# Side-chain preferences of a minibinder against the YqfO NIF3/CutA domain

The target was the NIF3/CutA domain of YqfO, a protein from the bacterium Bacillus subtilis, and the binder was a 77-residue miniprotein.

Target sequence: MYKLCFFVPESHVEQVKAALFAQGAGKIGEYDCCAWQVLGTGQFKPLAASQPFIGETGKITTLDEYKVEMVCDDQLIKQVVVALLQAHPYQEPAYDVTKILSLSDLPE

Starting binder sequence: RFNSADNSPVVIAAKQDGKYYVYVRRMRRDADGKWRPAGPWQALEFDEREEDDYYYRLIYAAVNAGDEDALQAILNQ

Computed backbone of the complex, before any changes:
């Protein structure tokens, strides 16, 4: 089982979650559409080679954004990540995938 | 869900150098169904966080309603 973590503006958080749930992410036992999110402060500093975007080269910009987490079955994780990249408003969104253990995976 | 086939602007509240910003960028789905920029970033700048929060919510409401005239009027202030 995998945990998917990604960062997204409020304007797109619900539609991105919906796209991932449609691919089967967020199933836990008898519950569907399971996710966790928190509004937080992201930051970045554009480098001189960066393409035009918000902020200013060489200066730190902070922004409000959601961190979203959900679990996903092994068989679905690749198609779920493809759906994330397609639904996300950014060309290269920040995300990561982590292999996770549950009770049945733990040693006796 | 709210996402229309033609338009779902990105709206961001940001801070830099003690100033507060609301950024908006028009978006459009390309032939592959992926969101792409459909215009430049537009910005409002404020000295106070409360002003920024107010305009962020005003812009967000216009975007959710699909009210392009309201959105443009706010951005042209």

The site on the target comprised a strand (T61 to D64), the loop preceding it, a second loop (P9 to H12) with nearby Q15, and a helix end running into a third loop (L85 to Q91). The binder's first strand paired with the target strand, A13 and K15 forming backbone hydrogen bonds with target D64 and T62, while its other strands and first helix met the surrounding loops.

All structures and outcomes were computed, and none was checked by experiment. Each mutant was made from, and compared with, the working design, meaning the best-ranked sequence at that point. Swaps always refer to binder residues.

## The first strand and the helix

The first mutant combined V10L with R36Q and ranked better, becoming the working design. Binder V10 had rested against target P9, H12 and P89, and leucine kept these contacts while reaching Y90. Binder Q36 only grazed target Q91, to which arginine had hydrogen-bonded. Fuller nonpolar contact at position 10 was a plausible cause, although the swaps were not separated.

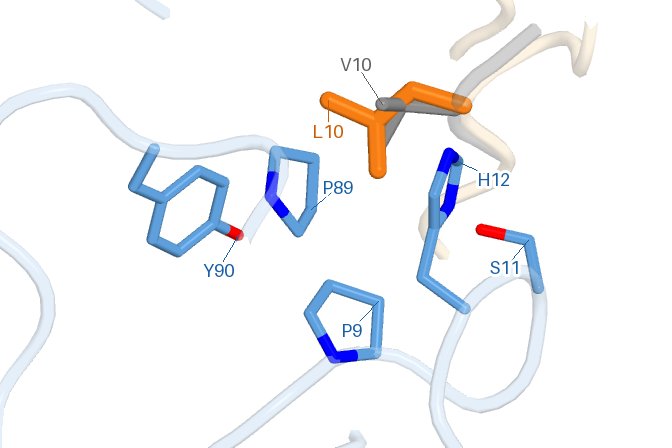
V10L beside target P9, H12, P89 and Y90, with the old side chain in gray, the new one in orange and target residues in blue. Dashes in these pictures mark polar contacts in a single prediction; the text counts only contacts that most of the models share.

With K15L and Y60N, predicted binding was greatly reduced, and the complex could not be modelled reliably. Binder K15 had engaged target T62 through its backbone, whereas Y60 had covered target E10 and S11 and hydrogen-bonded to the E10 backbone. Small, polar asparagine may have left that surface uncovered, but either swap could have contributed.

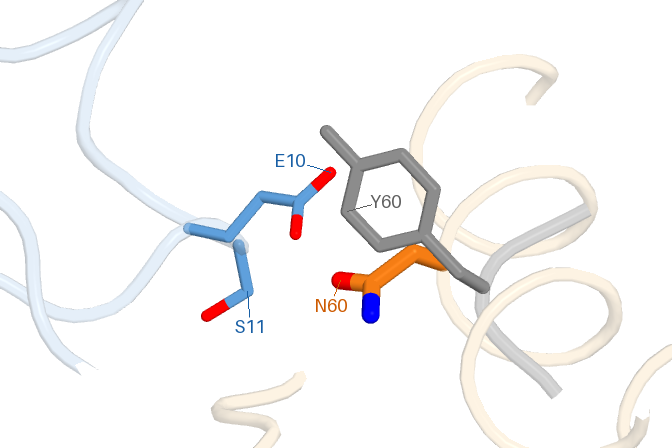
Y60N with target E10 and S11.

The pairing of L10K and D17G ranked far worse and yielded no dependable binding arrangement. Lysine would bring a charge among the rings of target P9, H12, P89 and Y90. Glycine would remove a salt bridge to target K59, though also a like-charge approach to target E56.

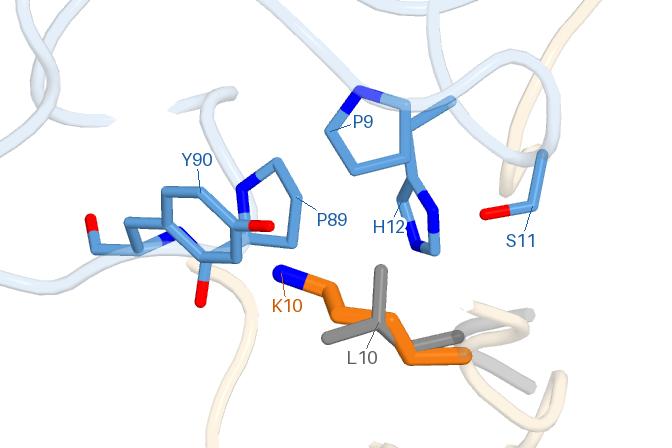
L10K laid onto the earlier design's pose, near target P9, H12, P89 and Y90.

Y56A left predicted binding essentially unchanged and was not carried forward. The tyrosine's hydrogen bond to target E10 disappeared, while binder R49 formed a salt bridge with target D64 and binder D53 brought a like charge near it. The bond to E10 therefore appeared dispensable.

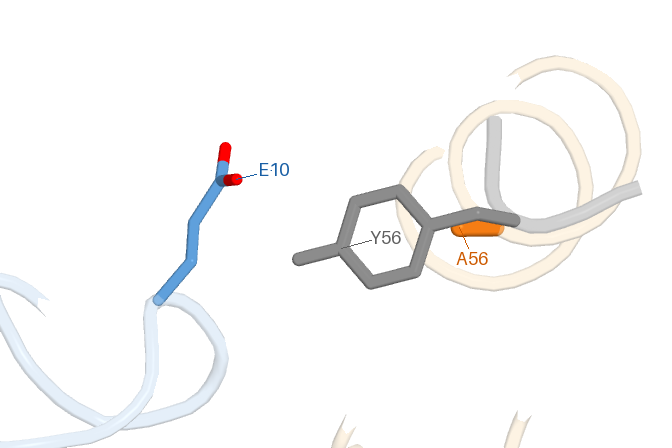
Y56A with target E10.

## The sheet and its neighbouring loops

A mutant carrying Y23F and D32N ranked level with the working design, which was retained. Phenylalanine kept the tyrosine's contact with target I54 and also met F53, suggesting that the hydroxyl mattered little. The hydrogen bond from binder position 32 to target Q86 persisted, as expected of one made by the backbone.

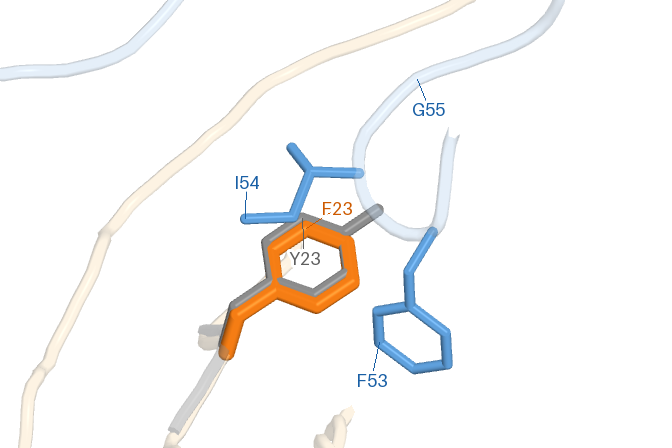
Y23F beside target F53, I54 and G55.

The single swap M27R was computed to be strongly unfavorable, and the binder could no longer be placed with confidence. Methionine had lain against target P89. Arginine probably introduced a charge where the proline ring was better served by a nonpolar neighbour.

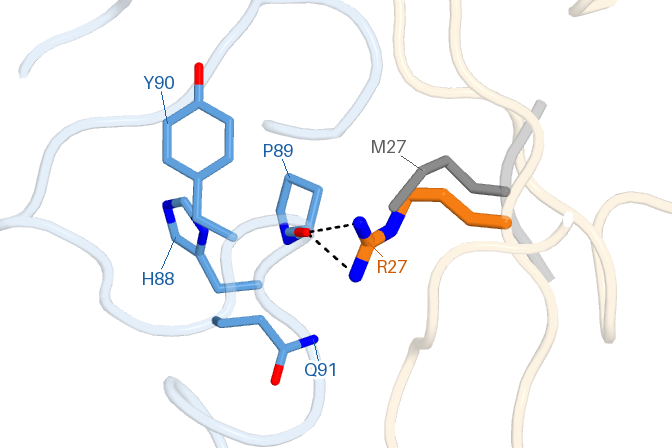
M27R beside target H88, P89, Y90 and Q91.

K34S with Y56R made no appreciable difference to predicted affinity, and neither was kept. Serine still touched target Q86 but lost the lysine's hydrogen bonds to the backbone of target L85, H88 and Y90, and binder W35 lost its bond to target Q91. Binder R56 gave up target E10 and merely brushed D64. These polar contacts seemed to contribute little overall.

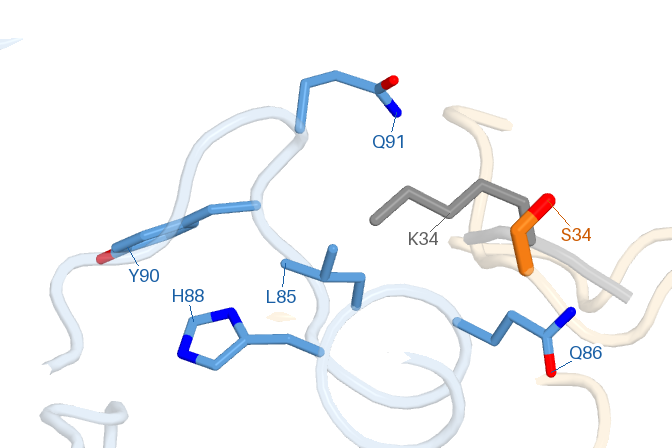
K34S with target L85, Q86, H88, Y90 and Q91.

Together, S8Q and L10Y underperformed severely in silico, giving no trustworthy model of the complex. Binder S8 had hydrogen-bonded to target H12 and Q15, close to the patch occupied by L10. Both replacements were larger, so crowding at either position was possible.

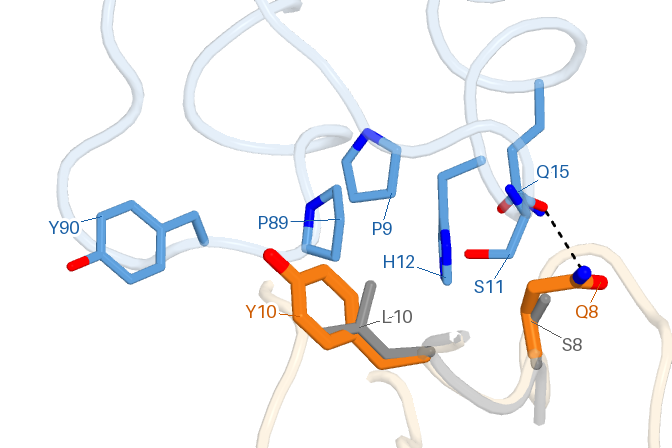
L10Y and S8Q among target P9, H12, Q15, P89 and Y90.

## The strand pairing and its flanks

The mutant with I12L and D52R ranked far better and became the working design. Binder I12 had contacted target P9, L63 and Y90, and leucine retained P9 and L63. Binder R52 made glancing contact with target D64, where aspartate had made no stable contact. Elsewhere, binder Q16 lost a bond to the target E56 backbone, and binder W35 lost contact with target A87. The contacts did not explain so large a gain, although a better-fitting leucine or a positive charge near acidic D64 might have helped.

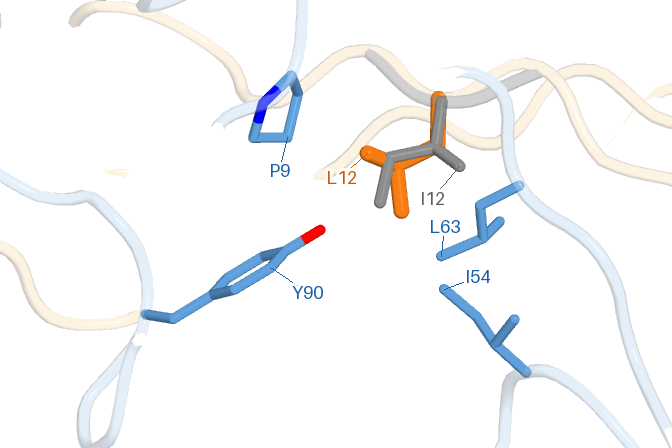
I12L among target P9, I54, L63 and Y90.

K34I was computed to be neutral and was set aside. Isoleucine could not reproduce the lysine's hydrogen bonds to the backbone of target L85, H88 and Y90, and only skimmed Q86. This lone swap supported the inference that those bonds were optional.

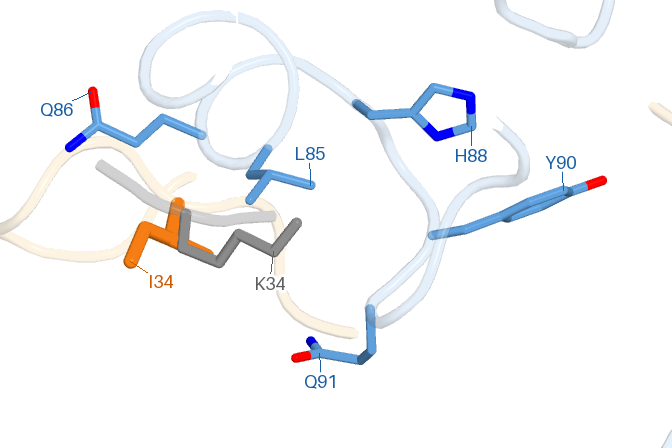
K34I with target L85, Q86, H88, Y90 and Q91.

Y60M improved predicted binding and entered the working design. Methionine lost the hydrogen bond to the backbone of target E10 but still lay across E10 and S11. A flexible nonpolar chain may have fitted this loop better than a rigid ring, whereas the asparagine tried earlier was perhaps too short and polar.

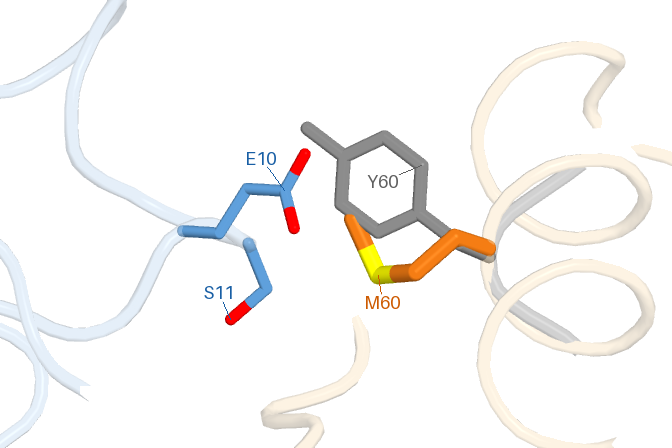
Y60M with target E10 and S11.

Combining K15S and W35E left the ranking much as it was, and the working design stood. Serine preserved the backbone pairing with target T62 and added a side-chain bond to it. Tryptophan had spread over target H12, Q15, A87 and P89; glutamate instead hydrogen-bonded to H12, paired its backbone with Q86 and touched A87 and H88. Binder Q16 also gained hydrogen bonds, while binder S8 lost its bond to target Q15. Gains and losses may have cancelled.

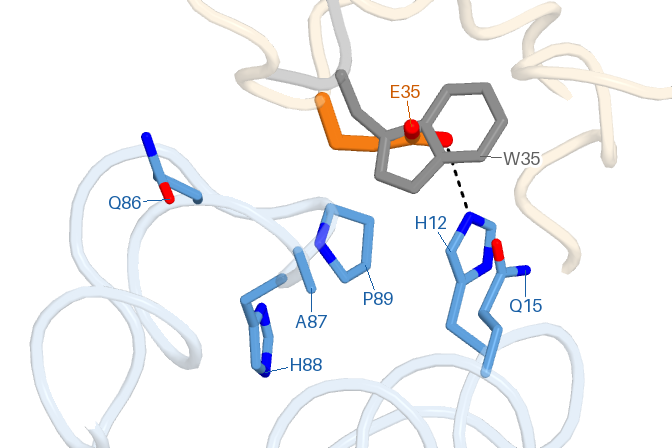
W35E among target H12, Q15, Q86, A87, H88 and P89.

For K15Y with Y23F, predicted binding was unchanged, and neither swap was adopted. The backbone bond to target T62 survived, and binder F23 met target F53 and I54 just as tyrosine had. Binder position 15 thus seemed to act mainly through its backbone.

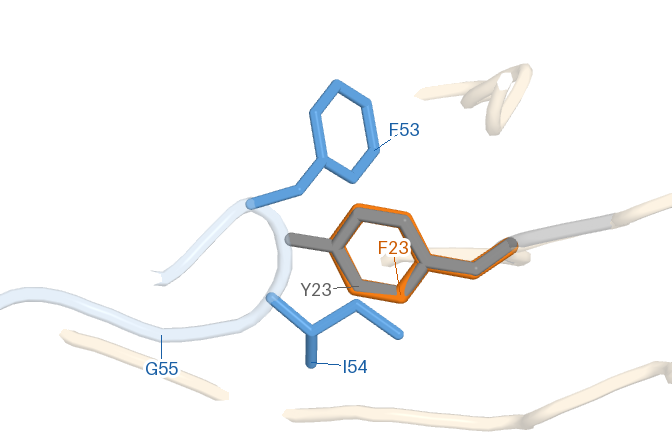
Y23F with target F53, I54 and G55.

## The surface around target P9 and Y90

L12Y and Y56W together gave much lower predicted affinity. Binder L12 touched only target P9 in the working design, whereas tyrosine also reached I54 and L63 and hydrogen-bonded to Y90. Binder W56 left target E10 for L39 and D64, and binder R52 and D53 both drew near D64. Meanwhile, binder L10 lost target Y90. The added bulk may have displaced a good fit despite the new contacts.

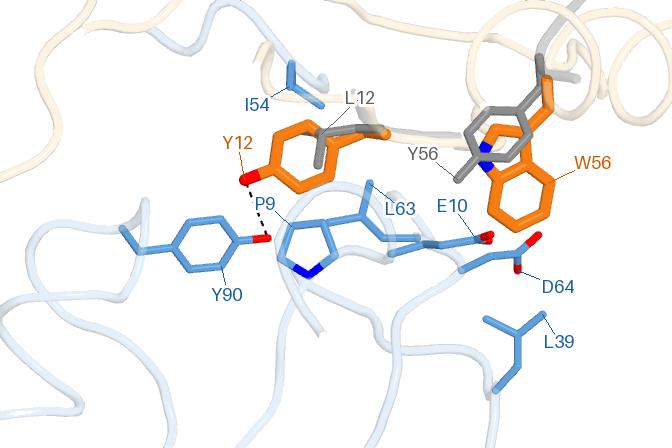
L12Y and Y56W with target P9, E10, L39, I54, L63, D64 and Y90.

On its own, L10Y ranked far worse. Tyrosine retained the leucine's contacts with target P9, H12, P89 and Y90 and added a hydrogen bond to Y90, so the contacts offered no explanation. The ring may have been too large, or its hydroxyl costly to bury. This swap could have sufficed to cause the earlier decline alongside S8Q.

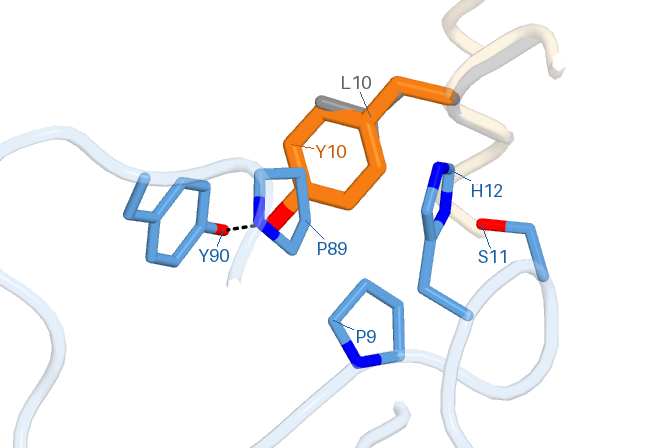
L10Y among target P9, H12, P89 and Y90.

The combination of L10H and Y23W was computed to be highly unfavorable. Histidine kept target P89 and Y90 but lost P9 and H12. Tryptophan kept target I54 but left F53 for G55, T61 and L63, and the hydrogen bonds of binder Q16 rearranged. Either a polar ring at position 10 or an oversized one at 23 could have been responsible.

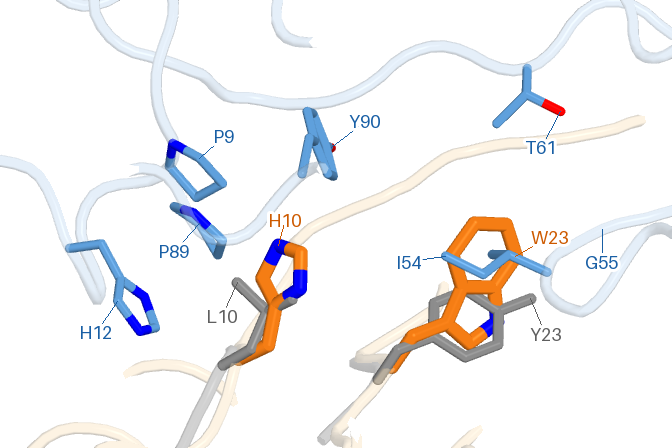
L10H and Y23W with target P9, H12, I54, G55, T61, P89 and Y90.

K34R ranked on a par with the working design and did not replace it. Arginine still contacted target Q86 and the L85 backbone, exchanging bonds to the backbone of target H88 and Y90 for bonding to that of Q91. The position again appeared permissive.

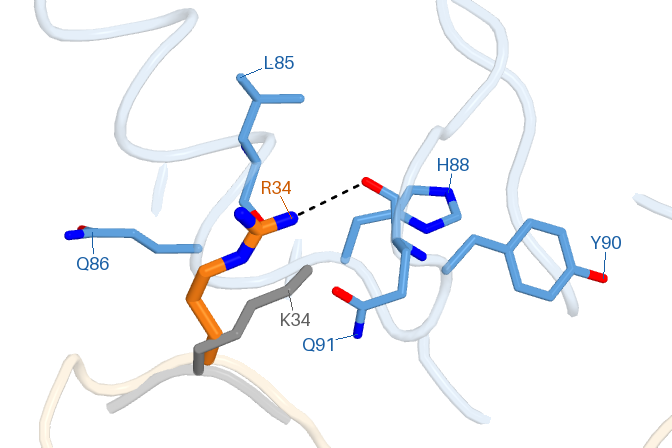
K34R with target L85, Q86, H88, Y90 and Q91.

With L12F and K34L, predicted binding was reduced. Phenylalanine extended beyond target P9 to I54 and L63, while binder L34 kept target Q86 but lost the lysine's hydrogen bonds. Because position 34 had tolerated other swaps, the aromatic ring at 12 was the likelier cause, though it was not tested alone.

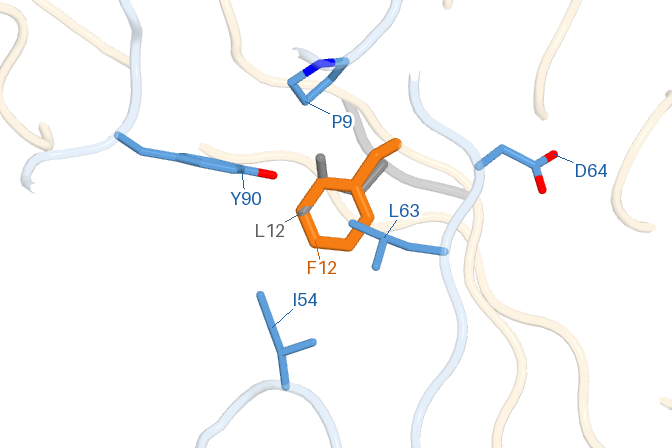
L12F among target P9, I54, L63, D64 and Y90.

## The interface as a whole

The best design overall carried V10L, I12L, R36Q, D52R and Y60M. It far outperformed the starting sequence in silico, and its interface was predicted with confidence.

Final binder sequence: RFNSADNSPLVLAAKQDGKYYVYVRRMRRDADGKWQPAGPWQALEFDEREERDYYYRLIMAAVNAGDEDALQAILNQ

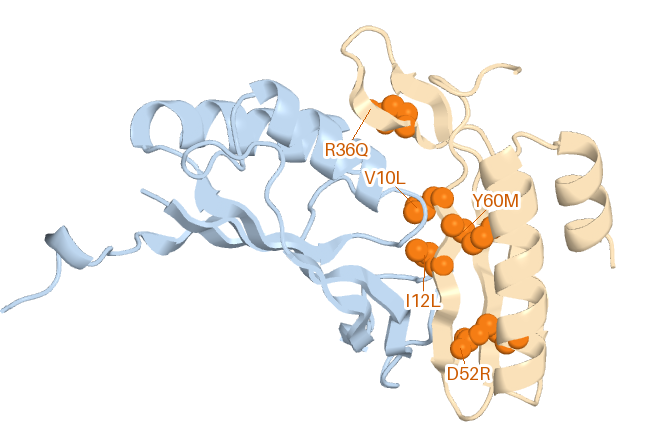
The final complex, with the target in pale blue, the binder in pale orange and side chains that differ from the start as orange spheres.

The predictions favored a binder whose first strand paired with target T62 and D64 and presented medium-sized aliphatic side chains. Leucine was preferred at binder position 10, against target P9, H12, P89 and Y90, and at 12, beside target P9, although these leucines arrived with Q36 and R52, respectively, and could not be credited alone. Methionine suited binder position 60, over target E10 and S11, and was preferred to arginine at 27. Either tyrosine or phenylalanine served at 23, against target F53 and I54.

Binder positions 15, 32, 34, 35 and 56 each accepted at least one substitute with little predicted effect. The clearest things to avoid were tyrosine at 10 and arginine at 27. Paired swaps also cast doubt on lysine or histidine at 10, aromatic rings at 12, tryptophan at 23 and asparagine at 60. Overall, the predictions favored nonpolar side chains of fitting size over extra bulk or additional hydrogen bonds.